# Mutating a nanobody against a small metal-binding protein

The target is the small metal-binding protein from Nitrosomonadaceae, or possibly one domain of it.

Target sequence: MKKPFSCSFIAFAFLAGCSTMDYATDEHEDKALQELGLAVRNAENEDAGGVIAHTEKAKKHLIEENHEHPYTQPFISIYGQFPKAEHDMETFEEMDKAIGEAKKGNFTRAAEAARRASVHLKQKAWSK

Starting nanobody (VHH), numbered sequentially along the chain: EVQLVESGGGLVQAGGSLRLSCVASGIIPSISFMAWYRQPPGNERDWVATIFLDVAVYADSVKGRFTVSRDNAKNTLYLQMNSLEPEDTATYYCWDFDNKIWGQGTLVTVSS

Computed backbone of the complex, before any changes:
């Protein structure tokens, strides 16, 4: 049973030396979700540059998270359906779709892809 | 004090359709962040789909066949299951991420 937790005050506690690997994990994922939200807002304003910039920032946060905290495959259920890595892959695929649709001026599709990326990222926290 | 009750399961032939319901009740029911899971006989509970607000994502095995929707006025989450296969036989559960509760489950049996 895993408990992803809100770390809204962890940024302040981080300066007070309240840092762990769990804090770093939550911070990057929280920032990636924030950037995806901004990408959606920019798509609603038909600003392709904003979609691309914020989606790229979200990607950077998730790449850094994966670099700092690689998945622990030996302890994940072999029978698991859609483990963390697969939700992460879907997140990146939807982010690439958001960028591609924004470049084409398809802002409704870009927003939808950015929203789906957010849902996969949220589900990842509840996956093994 | 939130409760989830699934319904709509039953016996259906391969290729058929069913719609499952998950009714949320209690003091402050919320269906904004929900999931469907299923547990095949003798196996672990598997993820099927997740919805956050109005956006849903699906496991590859059900993508294109299953659709999640909700009716906020009835506090009800739906799972429309089309083109059912024997491998879809399972007890289906809804999960509420905010309240961290499961429903009791509804059995779906797909015969060949």
């Amino acid at each position: 049973m895993k408990k992803p937790f809100s770390c809204s005050f962890i940024a302040f506690a981080f300066l007070a030396g309240c840092s762990t690997m769990d804090y770093a994990t939550d911070e990057h994922e929280d920032k990636a979700l924030q950037e995806l939200g901004l990408a959606v807002r920019n798509a609603e304003n038909e600003d392709a540059g904003g979609v691309i910039a914020h989606t790229e920032k979200a990607k950077k946060h998730l790449i850094e998270e994966n670099h700092e905290h690689p998945y622990t495959q030996p302890f994940i259920s072999i029978y698991g359906q859609f483990p963390k890595a697969e939700h992460d892959m879907e997140t990146f695929e939807e982010m690439d779709k958001a960028i591609g649709e924004a470049k084409k001026g398809n802002f409704t599709r870009a927003a939808e892809a950015a929203r789906r990326a957010s849902v996969h990222l949220k589900q990842k926290a509840w996956s093994k | 004090e939130v409760q989830l009750v699934e319904s709509g399961g039953g016996l259906v032939q391969a290729g058929g359709s069913l719609r499952l319901s998950c009714v949320a009740s209690g003091i402050i029911p919320s269906i904004s962040f929900m999931a469907w899971y299923r547990q095949p006989p003798g196996n672990e509970r598997d993820w099927v789909a997740t919805i956050f607000l109005d956006v849903a994502v699906y496991a590859d095995s059900v993508k294109g066949r299953f659709t999640v929707s909700r009716d906020n006025a009835k506090n009800t989450l739906y799972l429309q299951m089309n083109s059912l296969e024997p491998e879809d036989t399972a007890t289906y559960y809804c999960w509420d991420f905010d309240n961290k509760i499961w429903g009791q489950g509804t059995l779906v049996t797909v015969s060949s």

None of these binders was made or tested, and all structures and binding effects are computed predictions.

## 1. F97Y

In the starting nanobody, which was the first parent, F97 in CDR3 rested against target W126. This design replaced it with tyrosine.

The bottom line on F97Y was far poorer predicted binding. The variant could not be placed reliably on the target. Tyrosine adds only a hydroxyl, which may have lacked room or a partner, but there were no dependable contacts to test that idea.

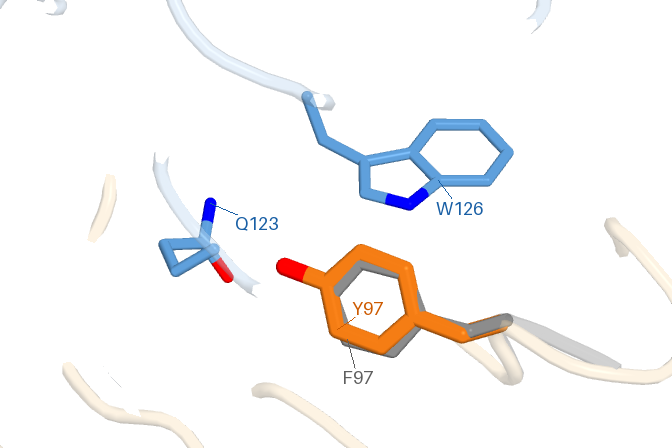
F97Y is laid onto the parent's pose near target Q123 and W126, with the old side chain gray, the new one orange and target residues blue. Here and below, any dashes link polar atoms that lie close in one sampled model; the text counts only contacts that most of the models share.

## 2. F97D/K100R

Both mutations fell in CDR3. F97 and K100 each touched target W126, and K100 also sat near the like charge of target K3.

The binder bearing F97D/K100R was predicted to engage the target about as tightly as the parent, so the parent stayed. D97 still touched W126 and formed a salt bridge with target K122, while R100 met target K3 and hydrogen-bonded to target Y23. The pose shifted, bringing binder F33 and F52 against target S118. The new polar contacts may have offset the loss of the aromatic ring.

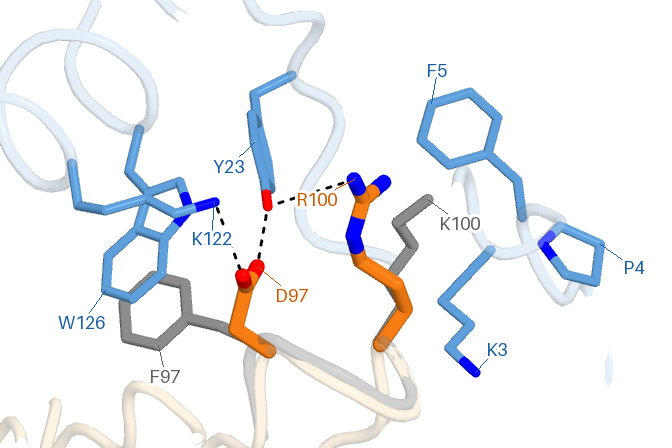
F97D/K100R is shown with the parent laid onto the new pose, near target K3, Y23, K122 and W126.

## 3. F33I/F97L

Two aromatic side chains became aliphatic. F33 in CDR1 had leaned on target K122, and F97 on target W126.

Versus the parent, F33I/F97L bound worse in the prediction and was dropped. I33 kept the K122 contact and L97 reached both Q123 and W126, but binder F52 lost touch with target V119. Smaller side chains may have filled the interface less well, though neither mutation could be blamed alone.

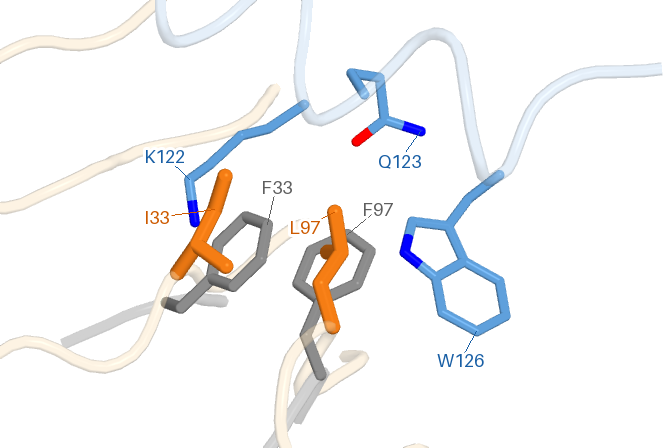
F33I/F97L is shown with target K122, Q123 and W126.

## 4. V55W/F97L

V55 in CDR2 sat against R115, R116 and V119 on a target helix. Its change to tryptophan was paired with leucine in place of F97, the neighbor of target W126.

Versus the parent, the V55W/F97L variant was probably the much weaker binder by prediction. No trustworthy complex emerged. Tryptophan may have been too bulky so close to the helix, but F97L could also have contributed.

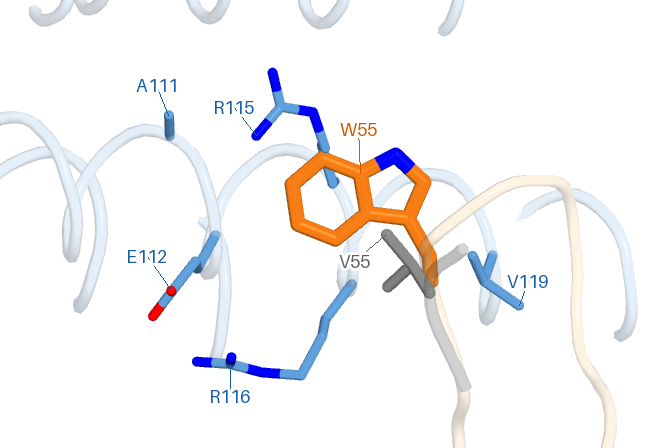
V55W is laid onto the parent's pose beside target E112, R115, R116 and V119.

## 5. A56W

A56 in CDR2 only grazed target R116. This design gave it the large ring system of tryptophan.

The bottom line on A56W was a steep fall in predicted binding, with no well-defined pose. So slight an original contact explained little. One possibility is that tryptophan disturbed the loop holding V55 and V57, both of which lay on the target.

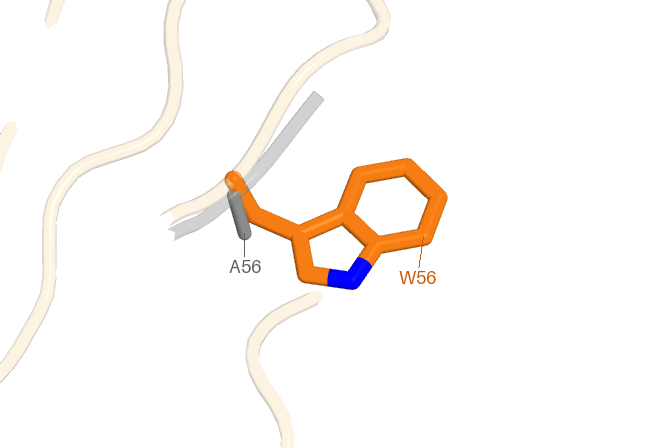
A56W is laid onto the parent's pose, with no target residue close enough to be drawn.

## 6. M34L/K100E

M34 in CDR1 made no consistent contact with the target. K100 in CDR3 touched target W126 and lay near the positive charge of target K3.

The binder bearing M34L/K100E was predicted to engage the target more tightly than the parent, and it became the new parent. L34 also stayed out of the interface, while E100 touched target K2 and W126. The pose shifted much as in design 2: binder F33 gained target S118 and V119, F52 gained S118, and binder D60 was no longer near the like charge of target E90.

Relief of charge repulsion is a plausible reason, since glutamate suits a neighborhood of lysines. An indirect effect of L34 could not be excluded.

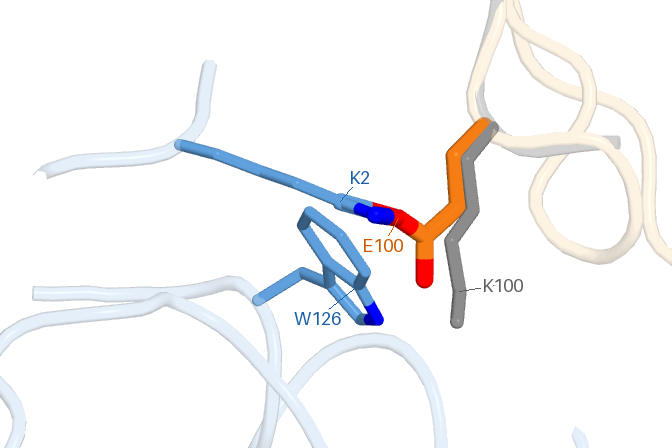
K100E is shown with the previous parent laid onto the new pose, near target K2 and W126.

## 7. V55R

In the new parent, V55 in CDR2 nestled against target E112, R115 and R116. Here it became arginine.

Versus the parent, V55R was computed to bind far worse, and its position on the target was uncertain. Arginine might have paired with E112, but it also brought a long, positive side chain toward two target arginines. Crowding would fit both this design and the earlier one containing V55W, with repulsion a possible extra cost here.

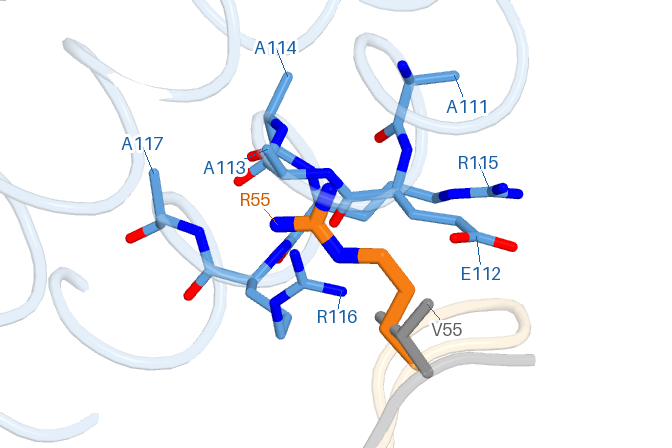
V55R is laid onto the parent's pose beside target E112, R115 and R116.

## 8. F52Y

F52 in CDR2 lay across target R115, S118 and V119. The mutation kept its ring and added a hydroxyl.

Versus the parent, the F52Y variant was probably the stronger binder according to the prediction, and it was carried forward. Y52 touched the same residues, and binder W47 lost a hydrogen bond to target Q123, so the contacts did not explain the gain. A ring with a polar tip may simply suit a patch combining valine with serine and arginine.

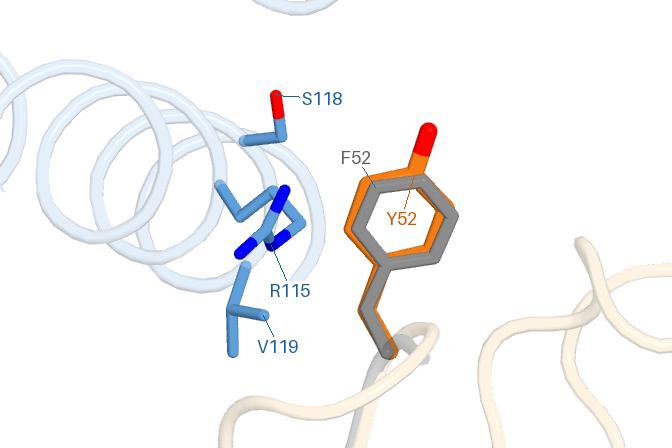
F52Y is shown against target R115, S118 and V119.

## 9. F97Q/D98G

These mutations changed adjacent CDR3 residues. In the parent, F97 touched target K122 and W126, and D98 formed a salt bridge with K122.

The bottom line on F97Q/D98G was much poorer predicted binding. No convincing arrangement of the two proteins was found. The design removed an aromatic ring and a negative charge together, and glycine may also have loosened the loop, so the cause could not be narrowed to one change.

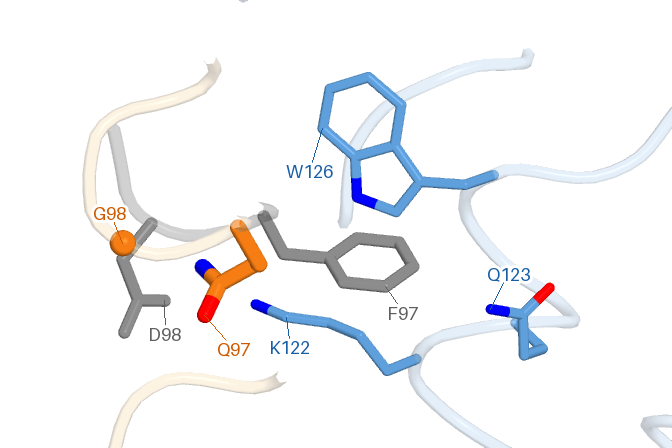
F97Q/D98G is laid onto the parent's pose near target K122, Q123 and W126.

## 10. F97G/D98A

The same pair was cut down to the smallest amino acids, removing the ring that met target K122 and W126 and the carboxylate that paired with K122.

The binder bearing F97G/D98A was expected to engage the target far less tightly than the parent. Its pose was again unreliable. Glycine and alanine can supply neither broad packing nor charge pairing, so CDR3 probably lost much of its hold on the helix.

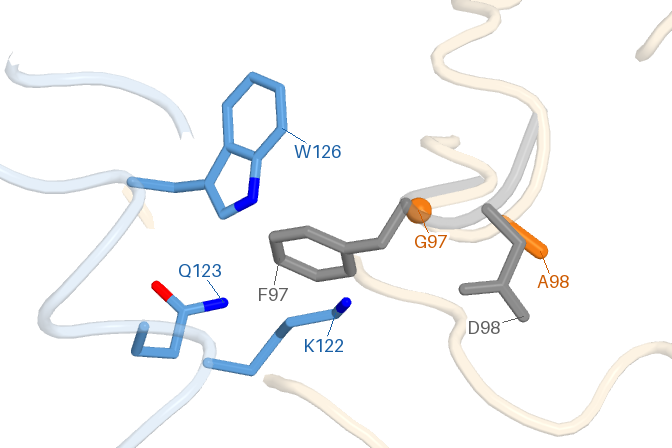
F97G/D98A is laid onto the parent's pose near target K122, Q123 and W126.

## 11. Y52L

Y52 in CDR2 covered target R115, S118 and V119. Leucine kept the position hydrophobic but removed the ring and hydroxyl.

Versus the parent, Y52L bound far worse in the prediction. L52 touched V119 and K122, leaving R115 and S118. As the pose shifted, binder F33 lost S118 and V119, framework E44 lost its salt bridge to target K128, and binder D60 returned to the vicinity of target E90. A flat ring at position 52 seemed to help maintain the parent's orientation.

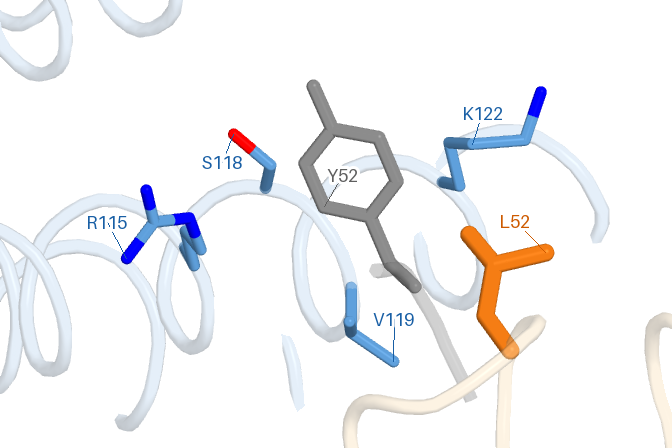
Y52L is shown with target R115, S118, V119 and K122.

## 12. D98Y

D98 in CDR3, the salt-bridge partner of target K122, was replaced by tyrosine, with F97 left intact.

Versus the parent, the D98Y variant was probably a much weaker binder, as modelled. It settled into no credible pose. This design isolated position 98, and loss of the charge pair would fit all the variants tried there. The aspartate might also have supported the shape of the loop.

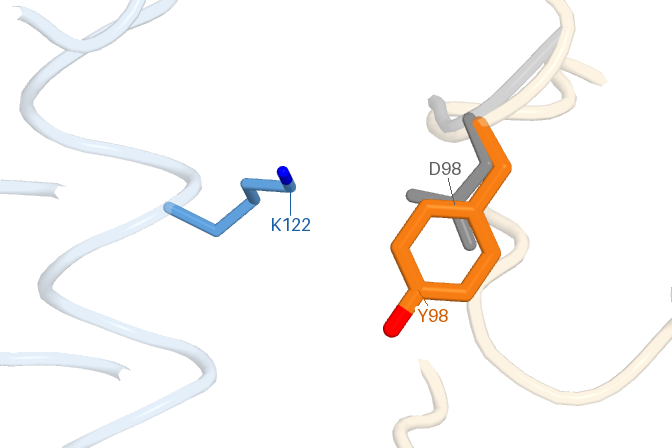
D98Y is laid onto the parent's pose beside target K122.

## 13. L53E

L53 in CDR2 rested on target R115. The mutation exchanged a hydrophobic side chain for an acidic one.

The bottom line on L53E was improved predicted binding, and this design became the parent. E53 still lay against R115 and now formed a salt bridge with it as well. Glutamate can pack with its methylene groups while its carboxylate pairs with arginine. That benefit apparently outweighed its closeness to the like charge of target E44.

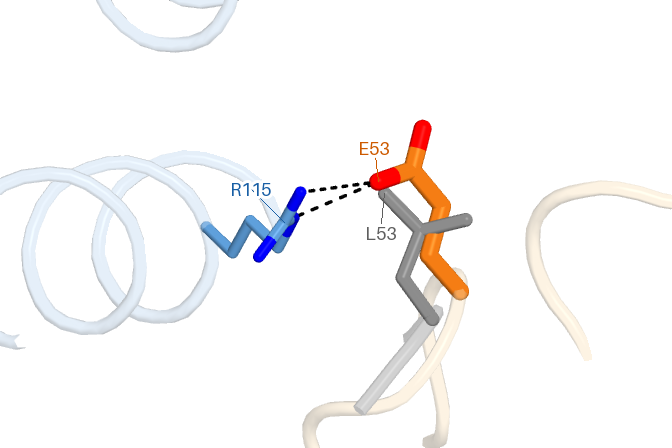
L53E is shown beside target R115.

## 14. F97H

F97 in CDR3, still against target K122 and W126, was changed to histidine, a smaller and more polar ring.

The binder bearing F97H was predicted to engage the target much less tightly than the parent. H97 kept W126 and hydrogen-bonded to target Q123, but lost K122. The pose shifted, taking binder F33 off target S118 and V119 and binder Y52 off target R115. The new hydrogen bond seemingly could not repay the packing lost across the interface.

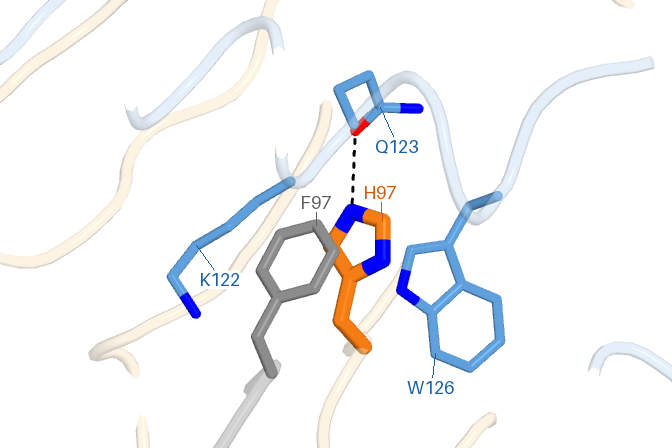
F97H is shown with target K122, Q123 and W126.

## 15. V55Y/E100W

Large aromatic residues replaced V55 in CDR2, which touched target E112, R115 and R116, and E100 in CDR3, which touched target W126.

Versus the parent, V55Y/E100W was computed to bind far worse, and no dependable interface could be read. Every enlargement of V55 had now appeared in a design with poor predicted binding, consistent with limited room there. Added bulk or lost charge at position 100 may also have mattered.

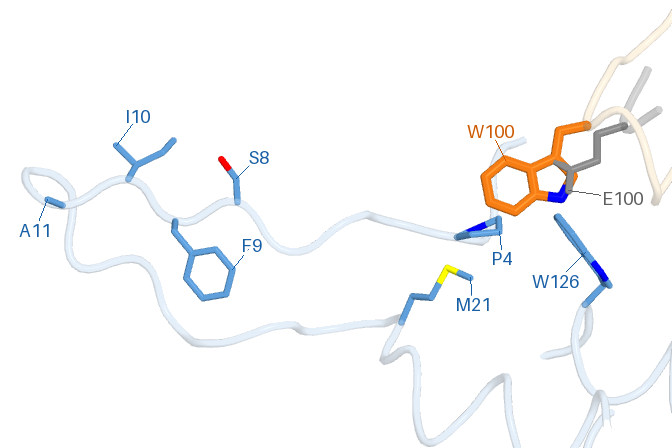
E100W is shown with target P4, F9, M21 and W126.

## 16. Y52G

Glycine removed the entire side chain of Y52 in CDR2, which had spanned target R115, S118 and V119.

Versus the parent, the Y52G variant was probably the far weaker binder by prediction, and the parent was kept. G52 scarcely reached V119. In the shifted pose, binder E53 lost its salt bridge to R115 and binder V55 lost target E112. As with leucine, this suggested that the ring both covered the helix and helped position other binder residues.

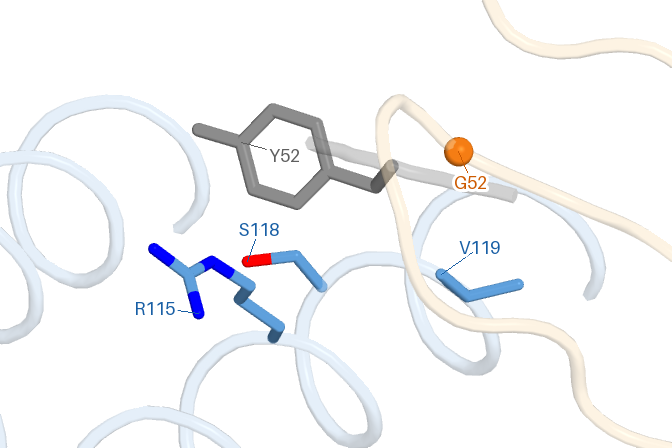
Y52G is shown with target R115, S118 and V119.

## What the predictions favor for this target

The best design overall was design 13, carrying M34L/F52Y/L53E/K100E. It was predicted to bind far better than the starting nanobody, with a confidently modelled interface.

Final sequence: EVQLVESGGGLVQAGGSLRLSCVASGIIPSISFLAWYRQPPGNERDWVATIYEDVAVYADSVKGRFTVSRDNAKNTLYLQMNSLEPEDTATYYCWDFDNEIWGQGTLVTVSS

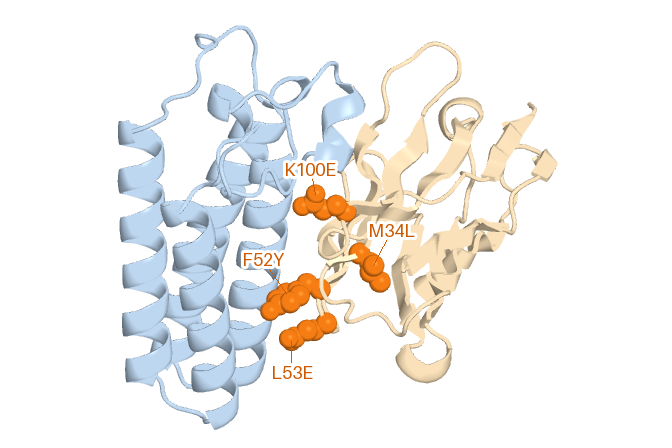
The final complex is shown with the target pale blue, the binder pale orange and the side chains that differ from the start as orange spheres.

The interface centered on the target's helical stretch from E112 to W126. Toward its start, the predictions favored an aromatic ring at binder position 52, preferably tyrosine, over target R115, S118 and V119. They also favored an acid at position 53, which joined binder D54 in pairing with R115, and compact residues at 55 and 56.

Toward the other end, they favored keeping F97 against target K122 and W126. Aspartate at 97 broke even, but only in combination with K100R. D98 was worth retaining, although its earlier salt bridge was not among the final contacts. Glutamate at 100, beside W126, was favored over lysine, with the caveat that it arrived together with M34L.

Other binder residues completed the interface without being tested individually. F33 lay on target S118, V119 and K122, V57 on R116, V119 and H120, and W95 on W126. Y37 and T50 hydrogen-bonded to target Q123, W47 touched H87 and Q123, and binder E44 paired with target K128.

The predictions argued against losing the ring at 52, adding bulk at 55 or 56, placing a positive charge at 55, and replacing D98. They also disfavored even close relatives of phenylalanine at 97, since both tyrosine and histidine sharply lowered predicted binding.